The binder, a nanobody, covers a surface of an SRPBCC domain-containing protein from Flavobacteriaceae where strands, loops and helices meet, presenting aromatic and methionine side chains among polar ones.

Target sequence: MKSNVIFDFKTDKKTNSILVKRSFNANLALVWDAWTKAEILDRWWAPEGYRSTTKSLNFVEGGMRHYRMQGPNNFEMWGITTYDKISYHKNYSGKEYSADEFAKVSTELPPSVYLIRFYKQKELTLIEHMTTYNSLNDLEQSLQYGFEEGMLGAFDRLDSFLDK

Starting binder sequence: QVQLVETGGGLVQAGGSLRLSCATSGFLDDNLTVGWYRQAPGKERELVASILRGGRLKYADSVKGRFTISRDNAKNTISLEMNSLKPDDTAVYYCNIKLSGFVPLPNWGQGTQVTVSS

Co-folded model of the target and the binder:
Amino acid sequence: MKSNVIFDFKTDKKTNSILVKRSFNANLALVWDAWTKAEILDRWWAPEGYRSTTKSLNFVEGGMRHYRMQGPNNFEMWGITTYDKISYHKNYSGKEYSADEFAKVSTELPPSVYLIRFYKQKELTLIEHMTTYNSLNDLEQSLQYGFEEGMLGAFDRLDSFLDK
Amino acid sequence: QVQLVETGGGLVQAGGSLRLSCATSGFLDDNLTVGWYRQAPGKERELVASILRGGRLKYADSVKGRFTISRDNAKNTISLEMNSLKPDDTAVYYCNIKLSGFVPLPNWGQGTQVTVSS
Repeated sequence: MKSNVIFDFKTDKKTNSILVKRSFNANLALVWDAWTKAEILDRWWAPEGYRSTTKSLNFVEGGMRHYRMQGPNNFEMWGITTYDKISYHKNYSGKEYSADEFAKVSTELPPSVYLIRFYKQKELTLIEHMTTYNSLNDLEQSLQYGFEEGMLGAFDRLDSFLDK
Repeated sequence: QVQLVETGGGLVQAGGSLRLSCATSGFLDDNLTVGWYRQAPGKERELVASILRGGRLKYADSVKGRFTISRDNAKNTISLEMNSLKPDDTAVYYCNIKLSGFVPLPNWGQGTQVTVSS
């Protein structure tokens, strides 16, 4: 049984943001790699029953991850994560876009903005993941979608991967 | 690629009813959150009804008791039964799906127009 694993979830309707905190029983370098390397992301970064597959990833400022989300019965959609600012082994930020297979981002769906911070806490690594939406309406829609449950599931799969 | 086709809109008098249908090109399952949205001219698109993972239903306050969302995974359809329609319900209606907070929405379909006359 794992101990000292933290999961915390807070919303701020004035800034249209969600802050999620989770500890992982792994060193910071490994947790950083799990969020920034395609071969590891493809193992955990999806809802239960689905998988994301990286088509391309260039983890530098100005780069992006272009990925396909696949599920049962030929479900398929595409997304882009941009990498706007990177502070190695500390934090990075960017945007999440809806996209197509040719890396064309949606013009009708505004992106969300993310910031993820990595902290060493003794033998654990703490993640602070902030998502900021373009409007209160978008935030409220995300909360109504079961954002917390989706995040918990993905983080649990990452935790299982790291426990190997 | 996910495609979404909305049908069932039209012109209806206040107090009337309509049933909207959303045909999905991908196959629905219980792991997807599904929803109906609407956008009136000059306004932002808003979520009016959803079925979350696990089956929990959510409705915007403005439609509670009047609208019912349902899904049929075998037919890959999402439905919205709209009763006691009001002029304020006039909008283009869209369906969509959602996987998780990391994953953006798929692109919107063309929608279906609902016009409620006074």

All structures and effects on binding described here come from computational prediction, not from laboratory measurement. Numbering is sequential along each chain and follows no antibody scheme. Every swap is in the binder, and the starting design is the first running best.

Once Phe27Leu + Arg56Val + Ile97Asn is introduced, the predicted interaction weakens sharply. Binder Phe27 (CDR1) originally lies against target Asn73 and Ile97 (CDR3) against target Phe75, while Arg56 (CDR2) has no stable partner. The variant cannot be placed reliably, so a cost from putting a polar amide beside Phe75 is only an inference.

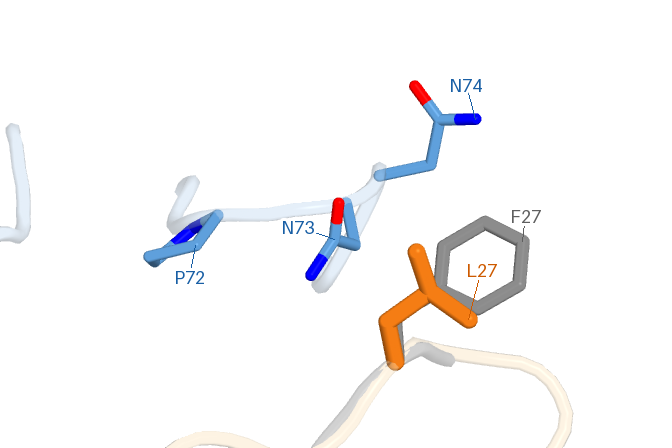
Phe27Leu near target Pro72, Asn73 and Asn74, with the old side chain gray, the new one orange and target residues blue. The close-ups each come from a single predicted structure, whose polar contacts are dashed; only those that persist from model to model count as bonds in the text.

For Leu52Val + Pro104Lys + Asn107Leu, predicted affinity is greatly diminished versus the running best. Before the swaps, Leu52 (CDR2) touches target Gln144; in CDR3, Pro104 rests on target Tyr97 and Ser98, and Asn107 hydrogen-bonds to target Ser106. No dependable pose emerges to show which change matters.

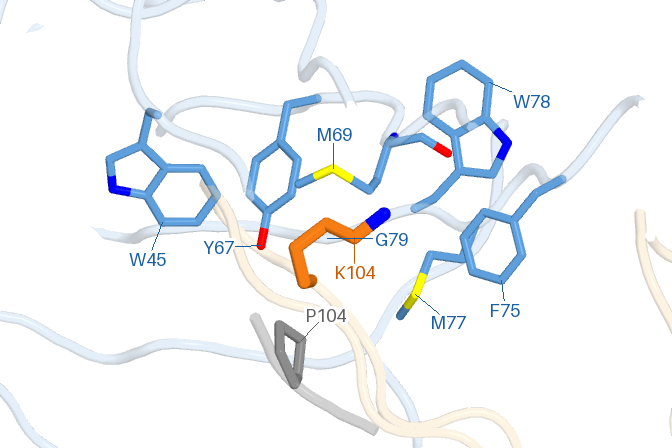
Pro104Lys, overlaid on the earlier design's pose, with target Tyr67, Met69 and Met77.

With Asp29Glu + Leu99Gln + Pro104Arg, the binder is predicted to become much weaker. Asp29 (CDR1) only grazes target Tyr50, whereas Leu99 (CDR3) sits among target Pro47, Tyr50, Met69 and Phe75. Replacing Pro104 also removes a backbone constraint, but the variant's placement is too uncertain to identify a cause.

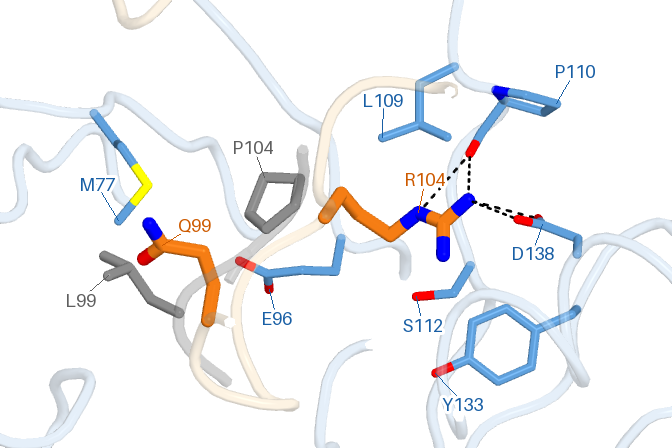
Pro104Arg and Leu99Gln with target Met77, Glu96, Leu109 and Asp138.

The CDR3 variant Phe102Leu + Leu105His is classed as affinity-reducing in the prediction. In the running best, Phe102 contacts target Trp45, Met151 and Ala154, and Leu105 touches target Tyr145 while its backbone bonds to target Ser98. Less nonpolar surface at these positions may be responsible, although the new pose is unresolved.

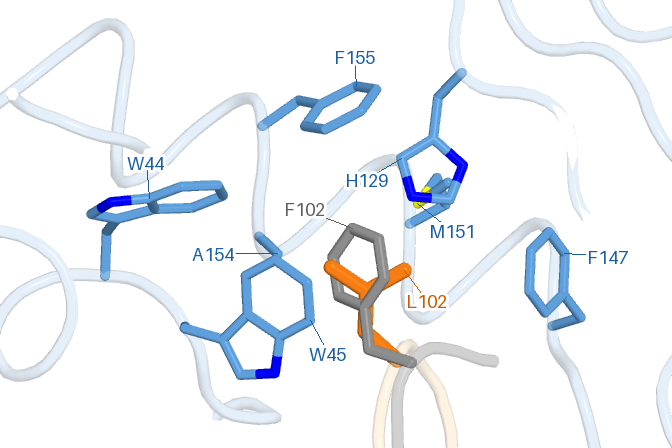
Phe102Leu with target Trp45, Phe147, Met151 and Ala154.

With Phe27Met + Leu99Gln + Asn107Leu, computed affinity holds roughly steady. The binder shifts: Met27 makes a backbone hydrogen bond to target Asn73, Gln99 lies against target Tyr50, Met69 and Met77, and Leu107 trades a hydrogen bond for packing on target Phe75 and Met77. These gains may offset the lost backbone bond between binder Val2 and target Glu76. Gln99 and Leu107 are thus tolerable in this combination, but the starting design remains the running best.

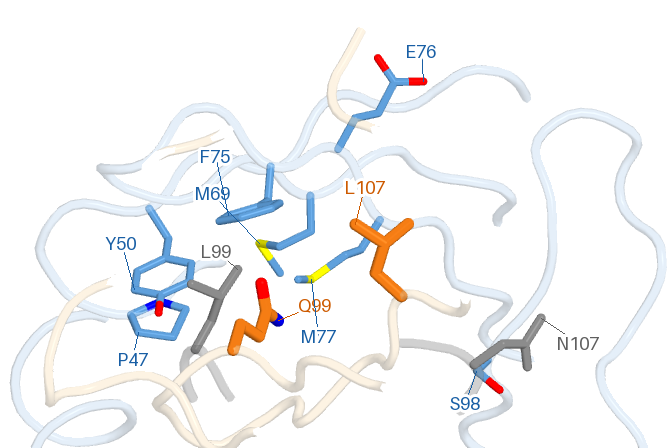
Leu99Gln and Asn107Leu with target Tyr50, Met69, Phe75 and Met77.

Once Asp29Tyr + Phe102Tyr is introduced, the modelled interaction weakens greatly. One swap puts a bulky ring near target Tyr50, and the other adds a hydroxyl to the ring beside target Trp45 and Met151. Either might crowd its site, but no trustworthy pose confirms this.

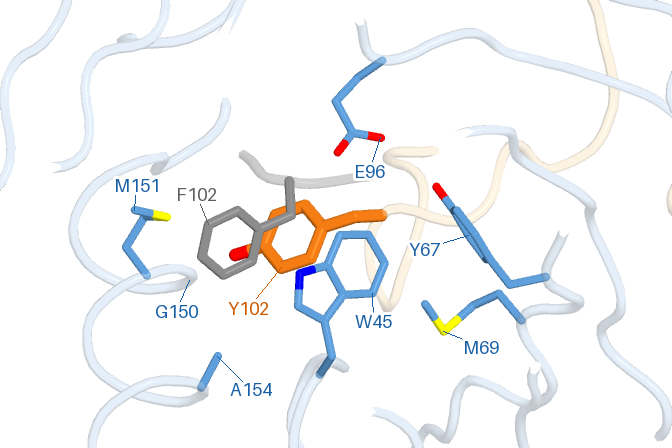
Phe102Tyr, overlaid on the earlier design's pose, with target Trp45, Met151 and Ala154.

For Phe102Gln + Pro106Ile, predicted affinity improves, and the variant becomes the running best. Gln102 keeps contact with target Trp45 and Met151, reaches Phe147 and Gly150, and hydrogen-bonds to the Trp45 backbone, which a phenyl ring cannot do. Ile106 leaves proline's contact with target Met77 for target Leu109 and takes over the backbone bond to target Ser98, plausibly because it has the backbone NH that proline lacks. In the shifted pose, binder Leu105 settles against target Met69 and Met77. Neither swap can be credited alone.

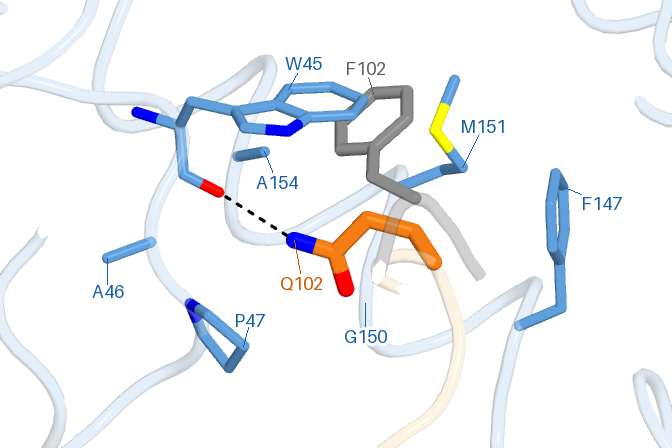
Phe102Gln with target Trp45, Phe147, Gly150 and Met151.

With Lys98Pro + Leu105Met, the binder is expected to bind far more weakly. Lys98 (CDR3) had rested on target Tyr145, and Leu105 on target Met69, Met77 and Trp78. Proline may distort the base of the loop, though the model finds no convincing arrangement to inspect.

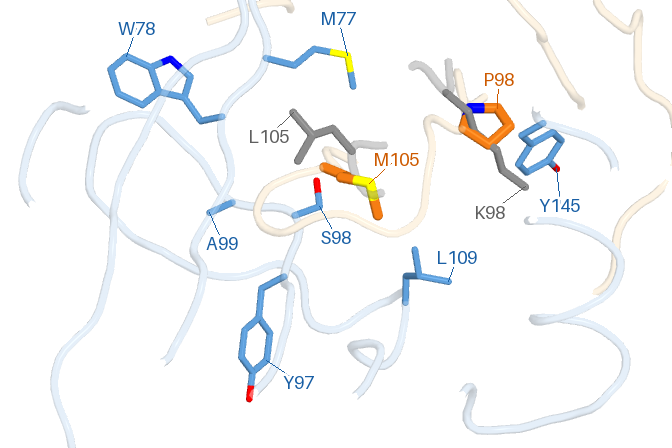
Leu105Met and Lys98Pro, overlaid on the earlier design's pose, with target Met77, Trp78 and Tyr145.

The prediction classes Thr33Val + Leu99Ile + Leu105Phe as strongly affinity-reducing. Val33 (CDR1) keeps the contact with target Tyr145, Ile99 adds target Phe75 and Met77, and Phe105 extends to target Tyr67 and Gly79. However, binder Gln102 loses its bond to the target Trp45 backbone, suggesting that the extra packing disturbs the loop's fit.

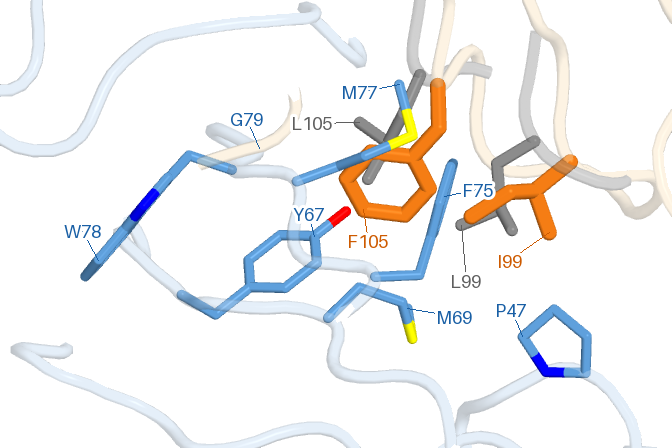
Leu105Phe and Leu99Ile with target Tyr67, Met69, Phe75 and Met77.

With Phe27Arg + Leu105Phe, computed affinity falls steeply. Arg27 still touches target Asn73, and Phe105 again reaches target Tyr67. The Gln102 bond disappears again, along with a backbone bond between binder Gly101 and target Tyr145. The repetition suggests that a ring at 105 displaces CDR3, although Phe105 is never tested alone.

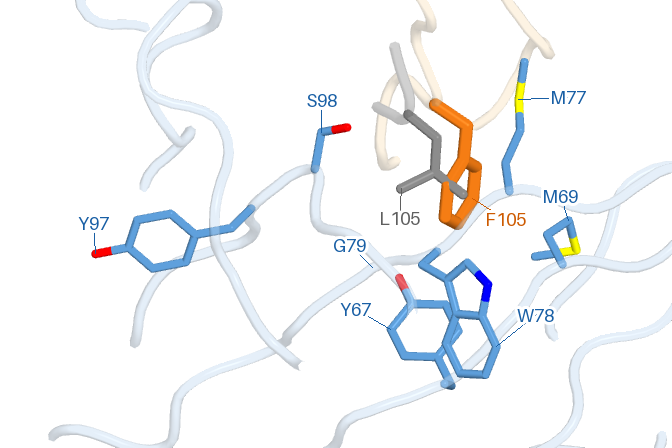
Leu105Phe with target Tyr67, Met69, Met77 and Trp78.

Once Thr33Gln + Leu105Ile + Ile106Val is introduced, the predicted interaction persists essentially unaltered, and the swaps are not kept. Gln33 adds a hydrogen bond to the target Tyr145 backbone. Ile105 exchanges target Met69 for Tyr67 and Gly79, while Val106 releases target Leu109 but keeps the Ser98 bond. A branched, leucine-sized side chain appears to fit at 105.

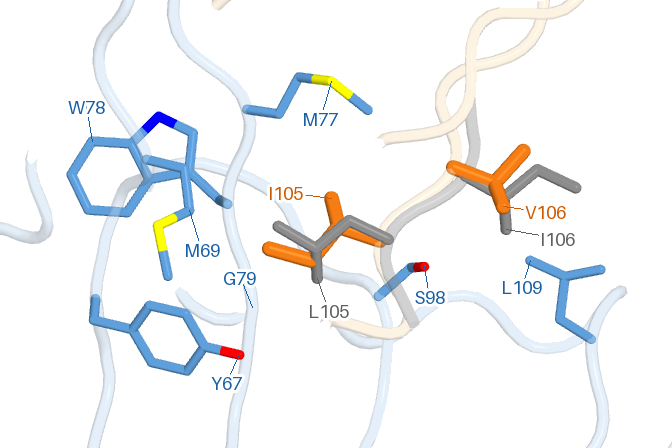
Leu105Ile and Ile106Val with target Tyr67, Met77, Ser98 and Leu109.

For Gly101Leu + Gln102Val, predicted affinity is diminished. Leu101 gives up glycine's backbone bond to target Tyr145 and lies against target Trp45, Ala46, Pro47 and Gly150, while binder Val103 loses Trp45 and Pro47. Val102 moves to target His129 and Thr131, with a backbone bond to Tyr133. The rearranged tip of CDR3 apparently does not compensate for its lost hydrogen bonds.

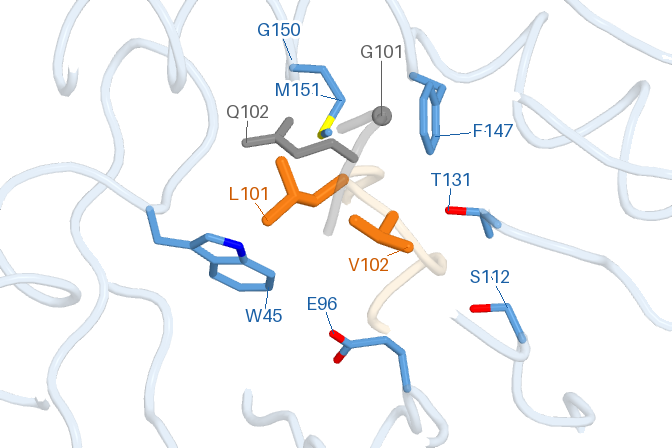
Gln102Val and Gly101Leu with target Trp45, Thr131, Phe147 and Gly150.

With Leu32Gly + Leu105Gln, the binder becomes much weaker in the model. The swaps remove the CDR1 side chain that touches target Phe75 and place an amide at the position facing target Met69, Met77 and Trp78. Lost hydrophobic contact is a likely reason, but the binder's position is undetermined.

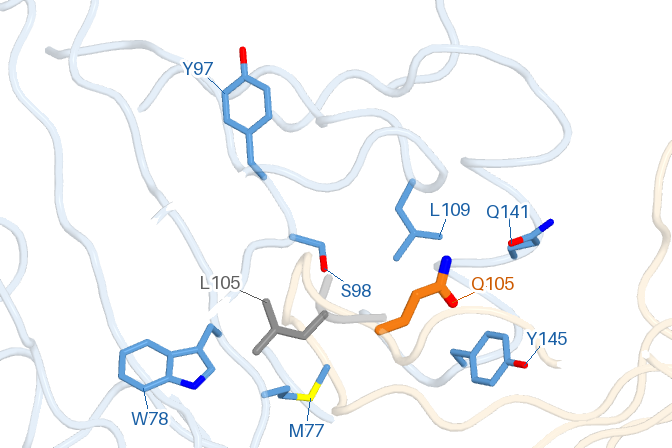
Leu105Gln with target Met77, Trp78 and Tyr145.

Leu99Phe + Asn107Asp is classed as roughly affinity-neutral by the prediction and is not carried forward. Phe99 adds target Phe75 and Met77 to leucine's contacts, and Asp107 stays on Met77. Binder Thr33, Lys98 and Gly101 all lose their hold on target Tyr145, which may cancel the gain.

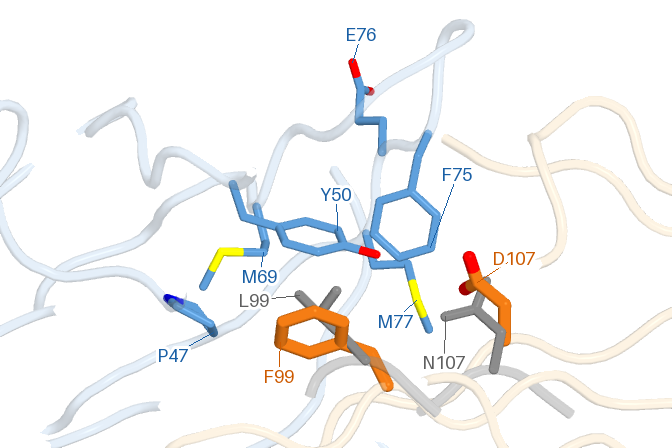
Leu99Phe and Asn107Asp with target Tyr50, Met69, Phe75 and Met77.

With Lys98Arg + Ile106Ala, computed affinity rises, and both swaps enter the running best. Arg98 stays on target Tyr145, and its longer, hydrogen-bond-donating side chain also engages target Gln141. Ala106 gives up target Leu109 but retains the bond to target Ser98, suggesting that the backbone matters more than bulk here. Binder Leu105 also gains target Tyr67.

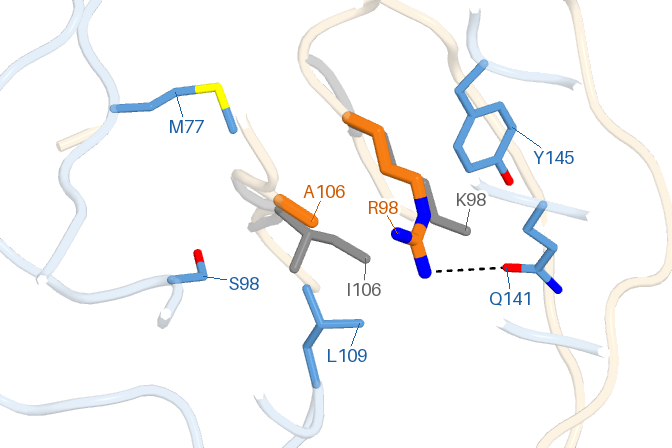
Ile106Ala and Lys98Arg with target Ser98, Leu109, Gln141 and Tyr145.

Once Phe27Tyr + Leu52Thr + Pro104Arg is introduced, the predicted interaction strengthens, and all three swaps are kept. Tyr27 adds target Pro72 to its Asn73 contact, and Thr52 touches target Gln144 as well as Tyr145. Where proline met only target Glu96, Arg104 also lies along Leu109, Pro111 and Ser112, hydrogen-bonds to the Pro110 backbone and forms a salt bridge with Asp138. This acidic neighborhood suits arginine, but the same swap accompanied a large predicted loss earlier, so any benefit probably depends on the surrounding sequence.

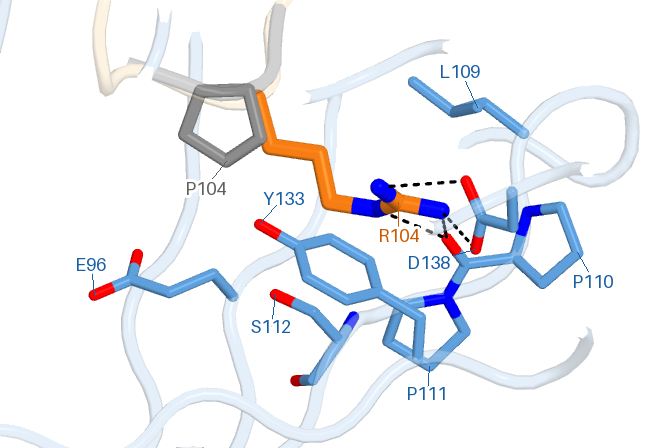
Pro104Arg with target Glu96, Leu109, Pro110 and Asp138.

This last variant is the best overall, with a confidently modelled interface and far better predicted binding than the start. Its net change is Phe27Tyr + Leu52Thr + Lys98Arg + Phe102Gln + Pro104Arg + Ala in place of Pro106.

Final binder sequence: QVQLVETGGGLVQAGGSLRLSCATSGYLDDNLTVGWYRQAPGKERELVASITRGGRLKYADSVKGRFTISRDNAKNTISLEMNSLKPDDTAVYYCNIRLSGQVRLANWGQGTQVTVSS

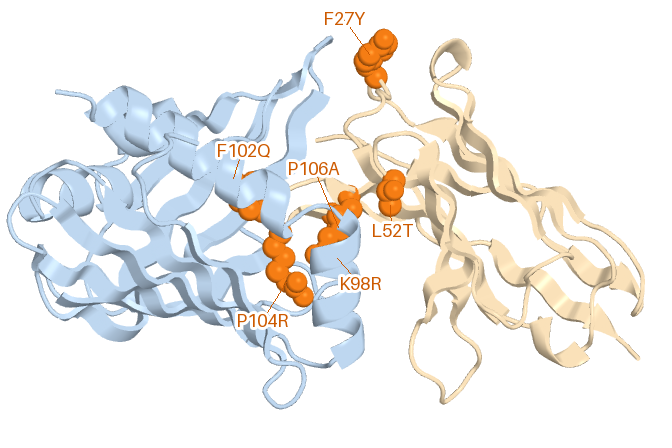
The final complex, with the target pale blue, the binder pale orange and side chains that differ from the start as orange spheres.

The predictions favor an interface carried mainly by CDR3, though no swap is tested in isolation. At the loop's tip, they favor Gly101 and Gln102, which hydrogen-bond to the backbones of target Tyr145 and Trp45. Around these, they favor Arg98 on target Tyr145, Arg104 toward target Asp138, and a small residue at 106 whose backbone can bond to target Ser98. The target's nonpolar patch around Met69, Phe75 and Met77 suits leucine or isoleucine at binder 105, supported by Leu32, Ile97 and the more tolerant position 99. At the edges, binder Tyr27 covers target Pro72 and Asn73, and Thr52 meets Gln144 and Tyr145. The predictions disfavor variants with aromatic, polar or methionine side chains at 105, proline at 98 or bulk at 101, as well as added packing that comes at the expense of the loop tip's hydrogen bonds.